Student: The target is a bacterial YdhG-like domain-containing protein, with this sequence: MTQPRLLAGGNPQIPKGEGNEPVQAYLDAMPGWKQQIGLLIDRLVLETVPGVAKAVKWNTPLYGLPGQGWFLAFHCFEKYVKVTFFQGMSLAPIPPGKSKQPHVRYLDIRETDEVDEPQLVHWIAQASALPGERQ

The starting minibinder is: MSEREIVKRYFDKIRKDRGLNLSDADFDEFYSKFLRIVSILGLEDELASYANLGENETLRAMLQSVMEELEKERQ

Modelled complex:
Amino acid sequence: MTQPRLLAGGNPQIPKGEGNEPVQAYLDAMPGWKQQIGLLIDRLVLETVPGVAKAVKWNTPLYGLPGQGWFLAFHCFEKYVKVTFFQGMSLAPIPPGKSKQPHVRYLDIRETDEVDEPQLVHWIAQASALPGERQ
Amino acid sequence: MSEREIVKRYFDKIRKDRGLNLSDADFDEFYSKFLRIVSILGLEDELASYANLGENETLRAMLQSVMEELEKERQ
Repeated sequence: MTQPRLLAGGNPQIPKGEGNEPVQAYLDAMPGWKQQIGLLIDRLVLETVPGVAKAVKWNTPLYGLPGQGWFLAFHCFEKYVKVTFFQGMSLAPIPPGKSKQPHVRYLDIRETDEVDEPQLVHWIAQASALPGERQ
Repeated sequence: MSEREIVKRYFDKIRKDRGLNLSDADFDEFYSKFLRIVSILGLEDELASYANLGENETLRAMLQSVMEELEKERQ
């Protein structure tokens, strides 16, 4: 069975698709410690947001509610997994990673980080209640 | 060569290589989408650095994904 190509940062190249199958393919292909982070994000989103929809676009997992758009994405970089909150400036506390996009904030999770799961759940819950990215 | 011109060369090659149903007139909409997505995901520095090194599989993969999304939206 041929494994997906890993792009810069170890980011898996997964064909565009909606639903669990393409996201699971992405998660399965995530390298090393990043896979554990991806699995954690996927689990926390599914546990926190009933009815969440997921997809892969732009070689990137996306999570959103039908009719509201995407509230969260994540992407593999060389030294971290970057979580994108499309309306991050409306979250409390505001996630630390700055973006050139005025409302977007990031959480960069590095190999040595201990993920604050309650904080991440709190951000996910808030983000899912806001208008999301419609692309 | 400008970033736009580099991206246009990739657009032409990917369109041909993948047989995508996009025309030259679609490039401006594609380019706007690409730039916005790159900025949202925080990929500006990585992709700009890669554009200066000639062939770049990460850049190509991102461009292909955006092109495929645009083509599907038109169906």

Tutor: All structures and effects here are computed rather than measured, with each outcome coming from a comparison of predicted interfaces.

Student: What do the binder mutations L43G and M67A do in the first round?

Tutor: Predicted binding is much weaker. L43, in helix 3, rests against the target's H75 and F77, and glycine has no side chain to fill that space. The neighbouring G42 also loses its backbone hydrogen bond to target Y106. Position 67 has no lasting target contact as either residue, though alanine might affect the binder's own packing. Either mutation could be responsible, and neither is kept.

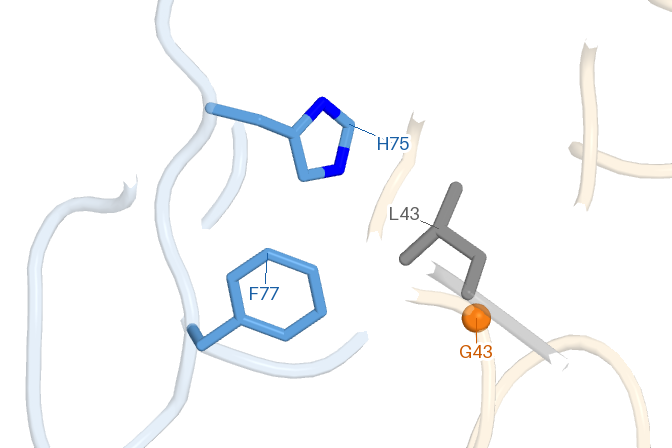
L43G beside target H75 and F77, with the old side chain in gray, the new in orange and target residues in blue. Dashes in these pictures mark polar contacts in a single prediction; the text follows the consensus of the predictions, so the two can differ.

Student: What about I40L with E57D?

Tutor: This pair is predicted to boost binding and becomes the running best. In helix 2, L40 keeps isoleucine's contacts with target F86, Q101 and Y106 and also reaches E133. In helix 4, D57 retains the salt bridge to target R5 while adding packing against L7 and a hydrogen bond to the backbone of A8. Both mutations preserve chemistry while adjusting shape, which may improve the fit.

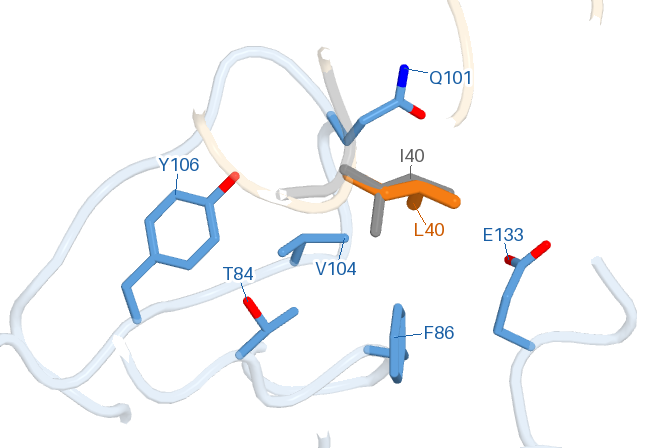
I40L among target F86, Q101, Y106 and E133.

Student: How do L40W and E69L fare on that design?

Tutor: They are predicted to be very damaging and are dropped. W40 still meets target F86, but nearby the binder's R36 loses its salt bridge to target E133, and its S39 and G42 lose hydrogen bonds, suggesting that the bulky ring displaces its neighbours. Meanwhile, leucine cannot replace E69's salt bridges to target K16 and K57 or its hydrogen bond to W58.

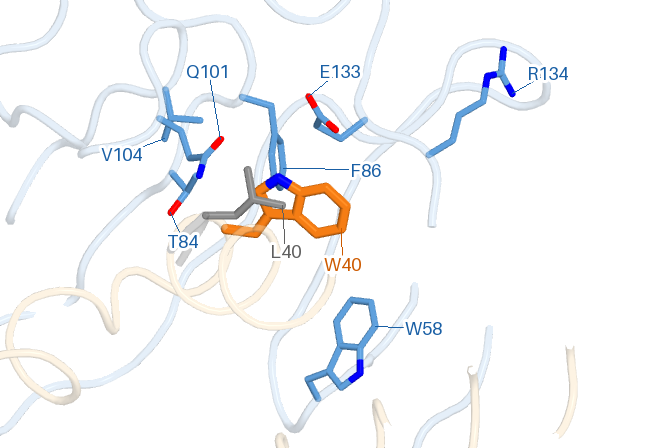
L40W with target W58, T84, F86 and E133.

Student: And S39V together with S65V?

Tutor: The variant is predicted to bind far worse, so both serines stay. S39 hydrogen-bonds to target Q101, and S65 to the backbone of target W58. The valines still touch those residues but have no hydroxyl to make the same bonds, which may account for part of the loss.

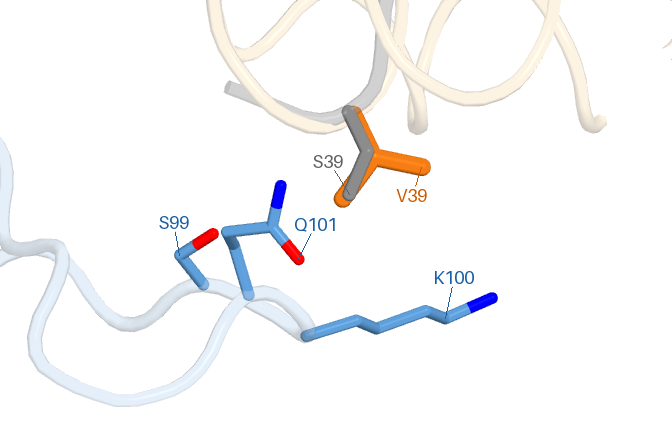
S39V near target S99, K100 and Q101.

Student: What happens with I37V, E46F and S65D?

Tutor: Together they are predicted to diminish binding sharply, and the set is discarded. V37 still lies against target W58, but F46 only grazes target F77, where glutamate packs. D65 touches target W58 without serine's hydrogen bond, and binder L40 loses its contacts with target Q101 and Y106. This round cannot single out a cause.

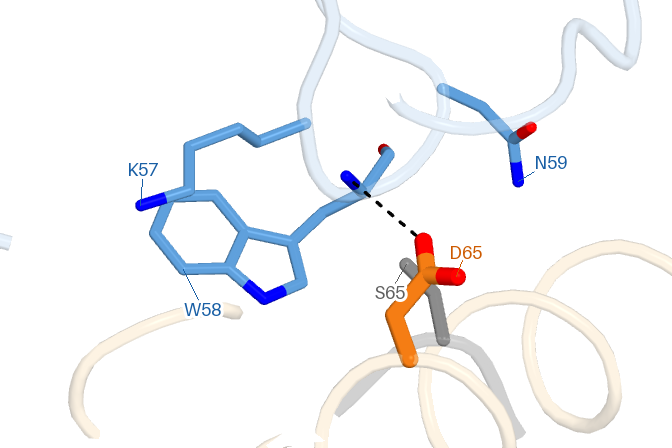
S65D alongside target K57, W58 and N59.

Student: What if S65D comes with D57E?

Tutor: That combination is predicted to be tolerated, leaving the running best unchanged. E57 merely touches target R5, giving up aspartate's salt bridge and its contacts with target L7 and A8. However, D65 keeps the hydrogen bond to the target's W58 backbone and adds packing there, while binder E68 gains a salt bridge to target K16. Gains and losses may cancel.

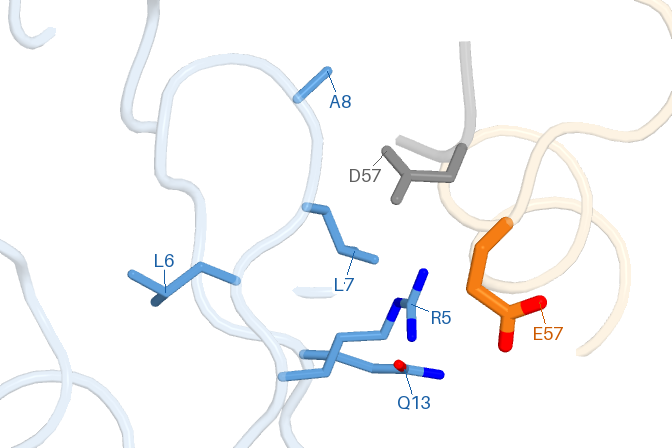
D57E next to target R5, L7 and A8.

Student: The next round combines R36N, L43V and T58W. What is the result?

Tutor: Predicted binding is weaker, so none carries forward. N36 trades the salt bridge with target E133 for a hydrogen bond to Q101, while V43 still contacts target F77. The binder's new tryptophan reaches target L7 and H75 but loses threonine's bond to the A8 backbone. The missing charge pair is one plausible cost.

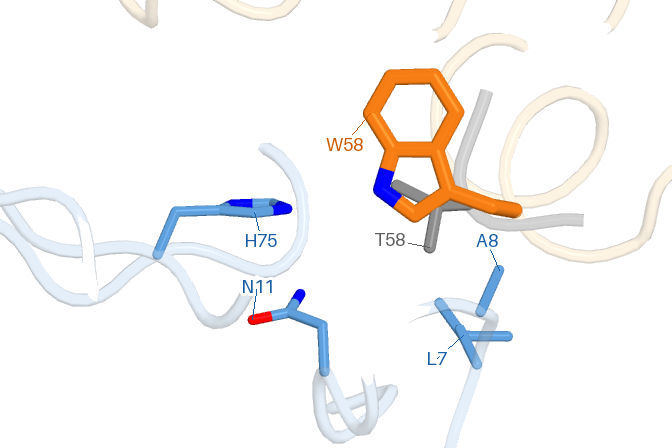
Binder mutation T58W with target L7, A8, N11 and H75.

Student: How about T58R with S65D?

Tutor: These are predicted to be advantageous, and both join the running best. R58 keeps the hydrogen bond to the target's A8 backbone, adds others to H75 and the C76 backbone, and lies along L7 and N11. A long side chain with a polar tip seems well suited to spanning these strands. D65 forms a salt bridge with target K16, and binder L41 gains contacts with target W58 and H75. Arginine is a tempting explanation, but it is not tested alone.

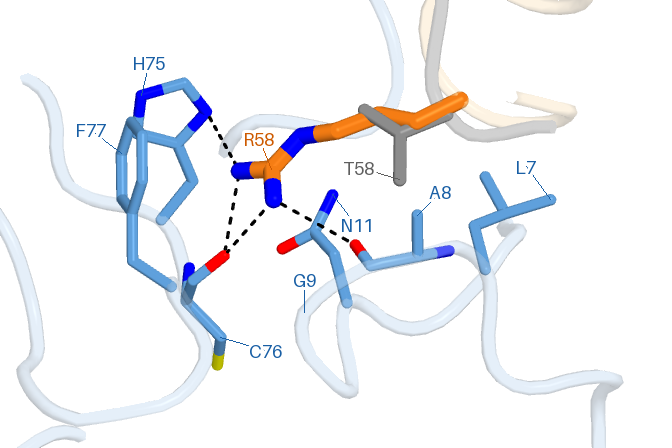
T58R among target L7, A8, N11, H75 and C76.

Student: What follows from I37F, L41N and D65A?

Tutor: Predicted binding is far weaker, and the running best stands. There, I37 touches target W58, L41 sits against target W58, T60 and H75, and D65 pairs with target K16. The variant cannot be placed reliably on the target, so its contacts are unknown. Added bulk, lost hydrophobic packing and lost charge could each contribute.

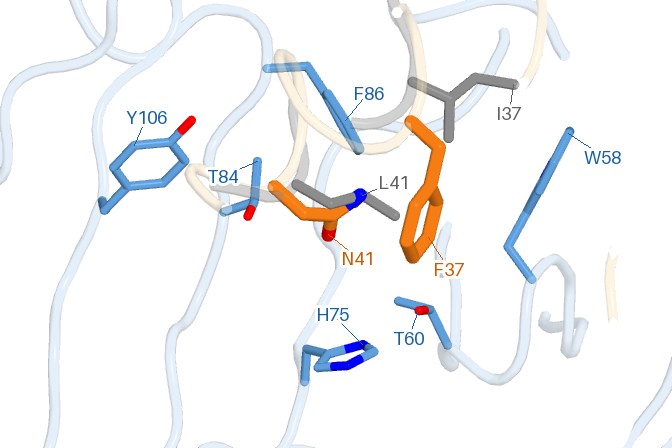
L41N and I37F with target W58, T60, H75 and F86.

Student: And L41N combined with R36N and N56F?

Tutor: This set is also predicted to be strongly damaging and is left behind. N41 hydrogen-bonds to target T60 but gives up leucine's packing against W58, T60 and H75. N36 again lacks the salt bridge to target E133, and F56, in a loop, loses asparagine's faint contact with target A8. One polar bond is probably poor compensation for leucine's hydrophobic fit.

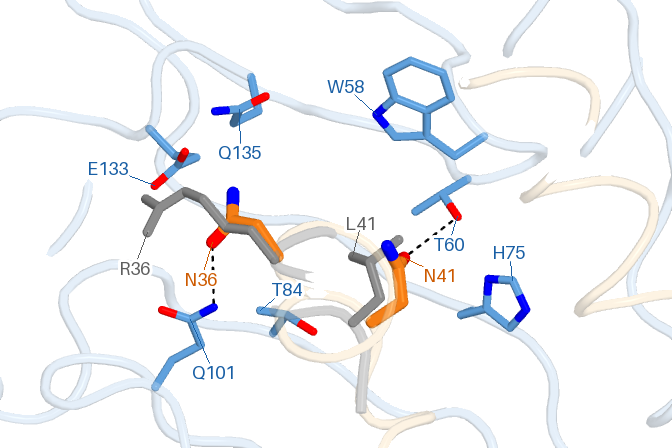
L41N and R36N near target W58, T60, H75, Q101 and E133.

Student: What do I37V and E46R do?

Tutor: Predicted binding is about the same, and they are not adopted. Valine preserves the contact with target W58. R46 still leans on target F77 and adds a salt bridge to E78. The extra contact brings no evident benefit, a reminder that a new charge pair need not improve a design.

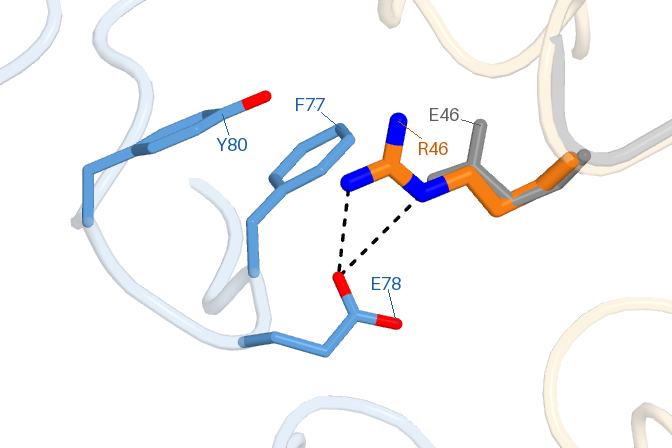
E46R beside target F77, E78 and Y80.

Student: What about E68D and E69N, late in helix 4?

Tutor: The design is predicted to bind worse, so both glutamates remain. E68 makes a salt bridge with target K16, and E69 both packs against and hydrogen-bonds to target W58. Their replacements are each one carbon shorter and only brush those residues, which suggests that reach matters here.

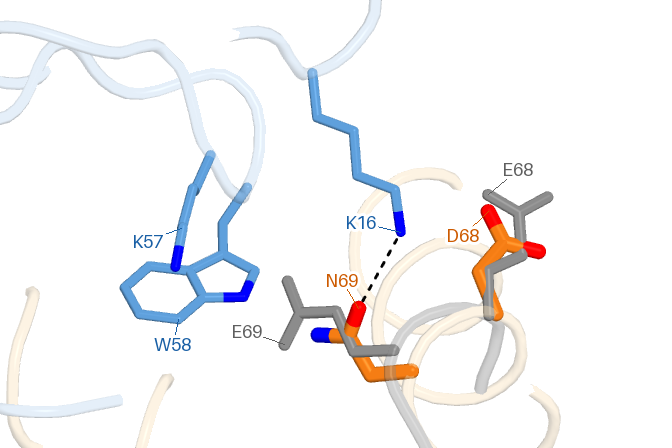
E69N and E68D with target K16, K57 and W58.

Student: How does the round with E44D, D45E and E55I turn out?

Tutor: Predicted binding is stronger, and all three enter the running best. Their own contacts do not explain why: D44 touches target K100 just as glutamate does, and positions 45 and 55 have no stable target contact before or after. Binder N56 and R58 both gain packing against target A8, so the effect may be indirect.

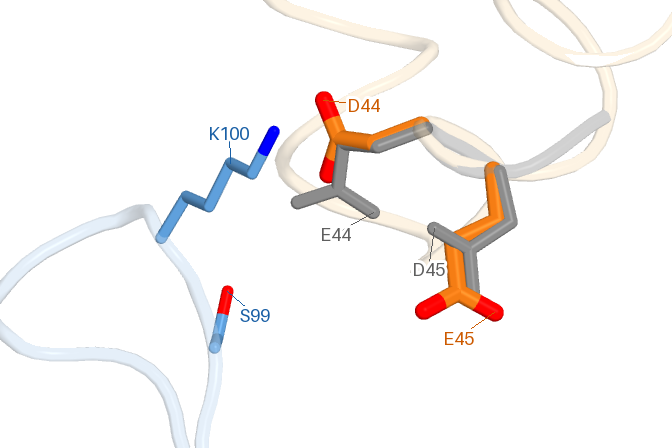
E44D and D45E near target S99 and K100.

Student: What is the effect of G42W with D57K?

Tutor: They are predicted to diminish binding greatly, and neither is retained. W42 lies against target K82 and Y106 but loses the loop glycine's backbone hydrogen bond to Y106. Lysine at binder position 57 puts a positive charge near target R5, losing the salt bridge and the bond to A8. Both a distorted loop and charge repulsion are plausible causes.

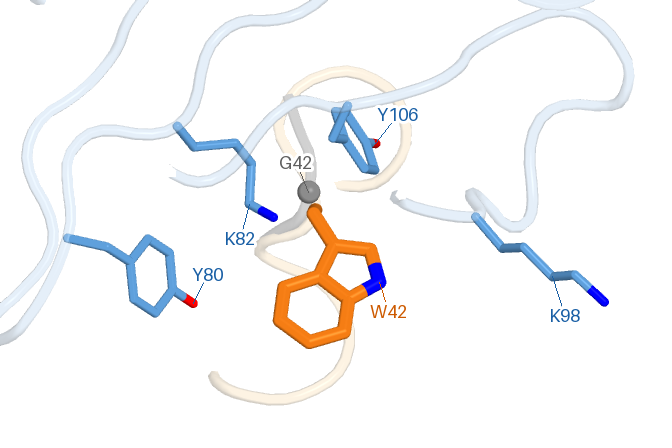
G42W with target Y80, K82, K98 and Y106.

Student: And L43G paired with R58D?

Tutor: The pair is predicted to be tolerated, without replacing the running best. G43 loses nearly all of leucine's contact with target H75 and F77. D58 lacks arginine's bonds to the target backbone, yet still touches L7 and hydrogen-bonds to N11 and H75. Position 58 therefore seems not to require a positive charge. The first round's loss may also owe something to M67A or to the different surrounding sequence.

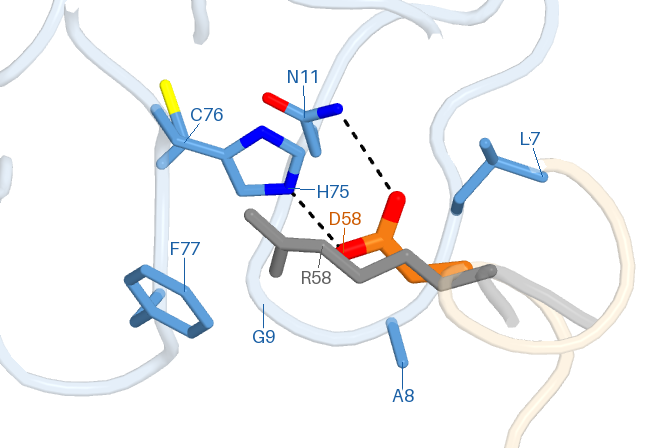
R58D among target L7, A8, N11 and H75.

Student: What comes of L41D and E69Q?

Tutor: This variant is predicted to bind much worse and is set aside. It has no dependable modelled position, so only the old contacts are available: L41 with target W58, T60 and H75, and E69 with target W58. Burying a charge in leucine's place is probably costly, consistent with both L41N rounds, though E69Q may contribute.

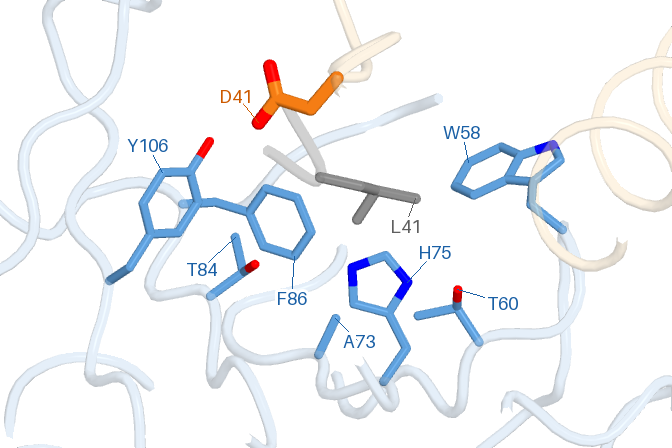
L41D, laid onto the earlier design's pose, with target W58, T60, A73 and H75.

Student: How do R36F and E46M fare?

Tutor: Predicted binding is much weaker, so they are dropped. F36 touches target E133 and Q135 but cannot form arginine's salt bridge, while M46 loses an already marginal contact with target F77. Binder L40 and L41 also lose their backbone hydrogen bonds to the target. Every variant lacking R36 fares worse, which points to its charge, although other mutations always accompany the change.

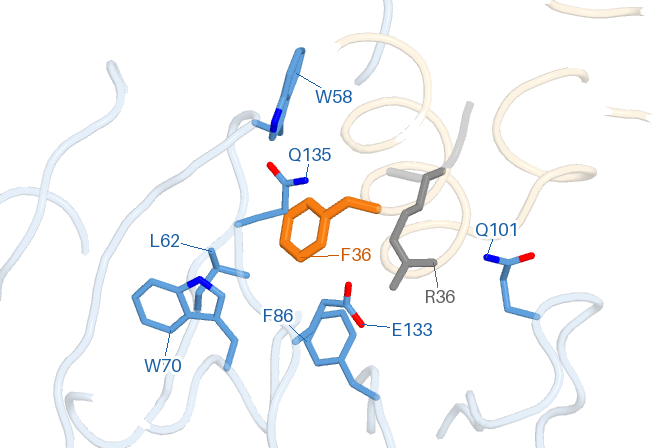
R36F near target W58, F86, E133 and Q135.

Student: Which design is best overall?

Tutor: It carries I40L, E44D, D45E, E55I, E57D, T58R and S65D. It is predicted to bind far better than the start, with a confidently modelled interface: MSEREIVKRYFDKIRKDRGLNLSDADFDEFYSKFLRIVSLLGLDEELASYANLGINDRLRAMLQDVMEELEKERQ

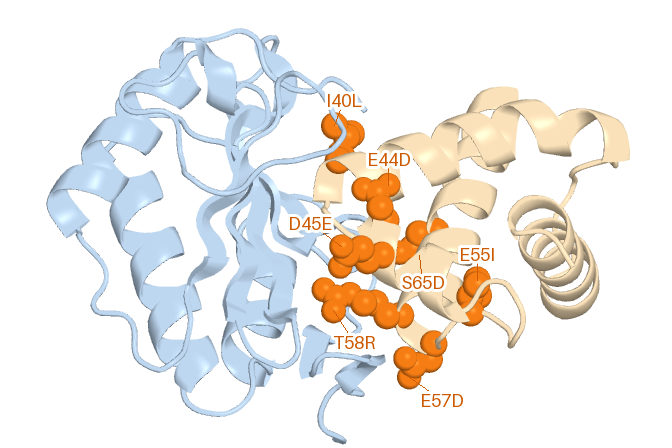
The final complex, with the target pale blue, the binder pale orange and side chains that differ from the start as orange spheres.

Student: So what does this target want from a binder?

Tutor: In helix 2, the predictions favor medium-sized hydrophobic side chains: isoleucine or valine at 37 against target W58, leucine at 40 against F86, and leucine at 41 against W58, T60 and H75. Around these, binder R36 pairs with target E133, binder S39 bonds to target Q101, and the binder's G42 backbone meets target Y106.

In helix 4, they favor an acid at 57 facing target R5, and a hydrogen-bonding residue at 58 that reaches target N11 and H75. A small polar residue at 65 and glutamates at 68 and 69 suit the target's W58 and K16. Binder positions 43 and 46 can vary in some combinations.

The predictions argue against polar residues at 41, aromatic bulk at 36, 40 or 42, valines at 39 and 65, a positive charge at 57, and shorter side chains at 68 and 69. Because these mutations all come in groups, each preference remains an inference.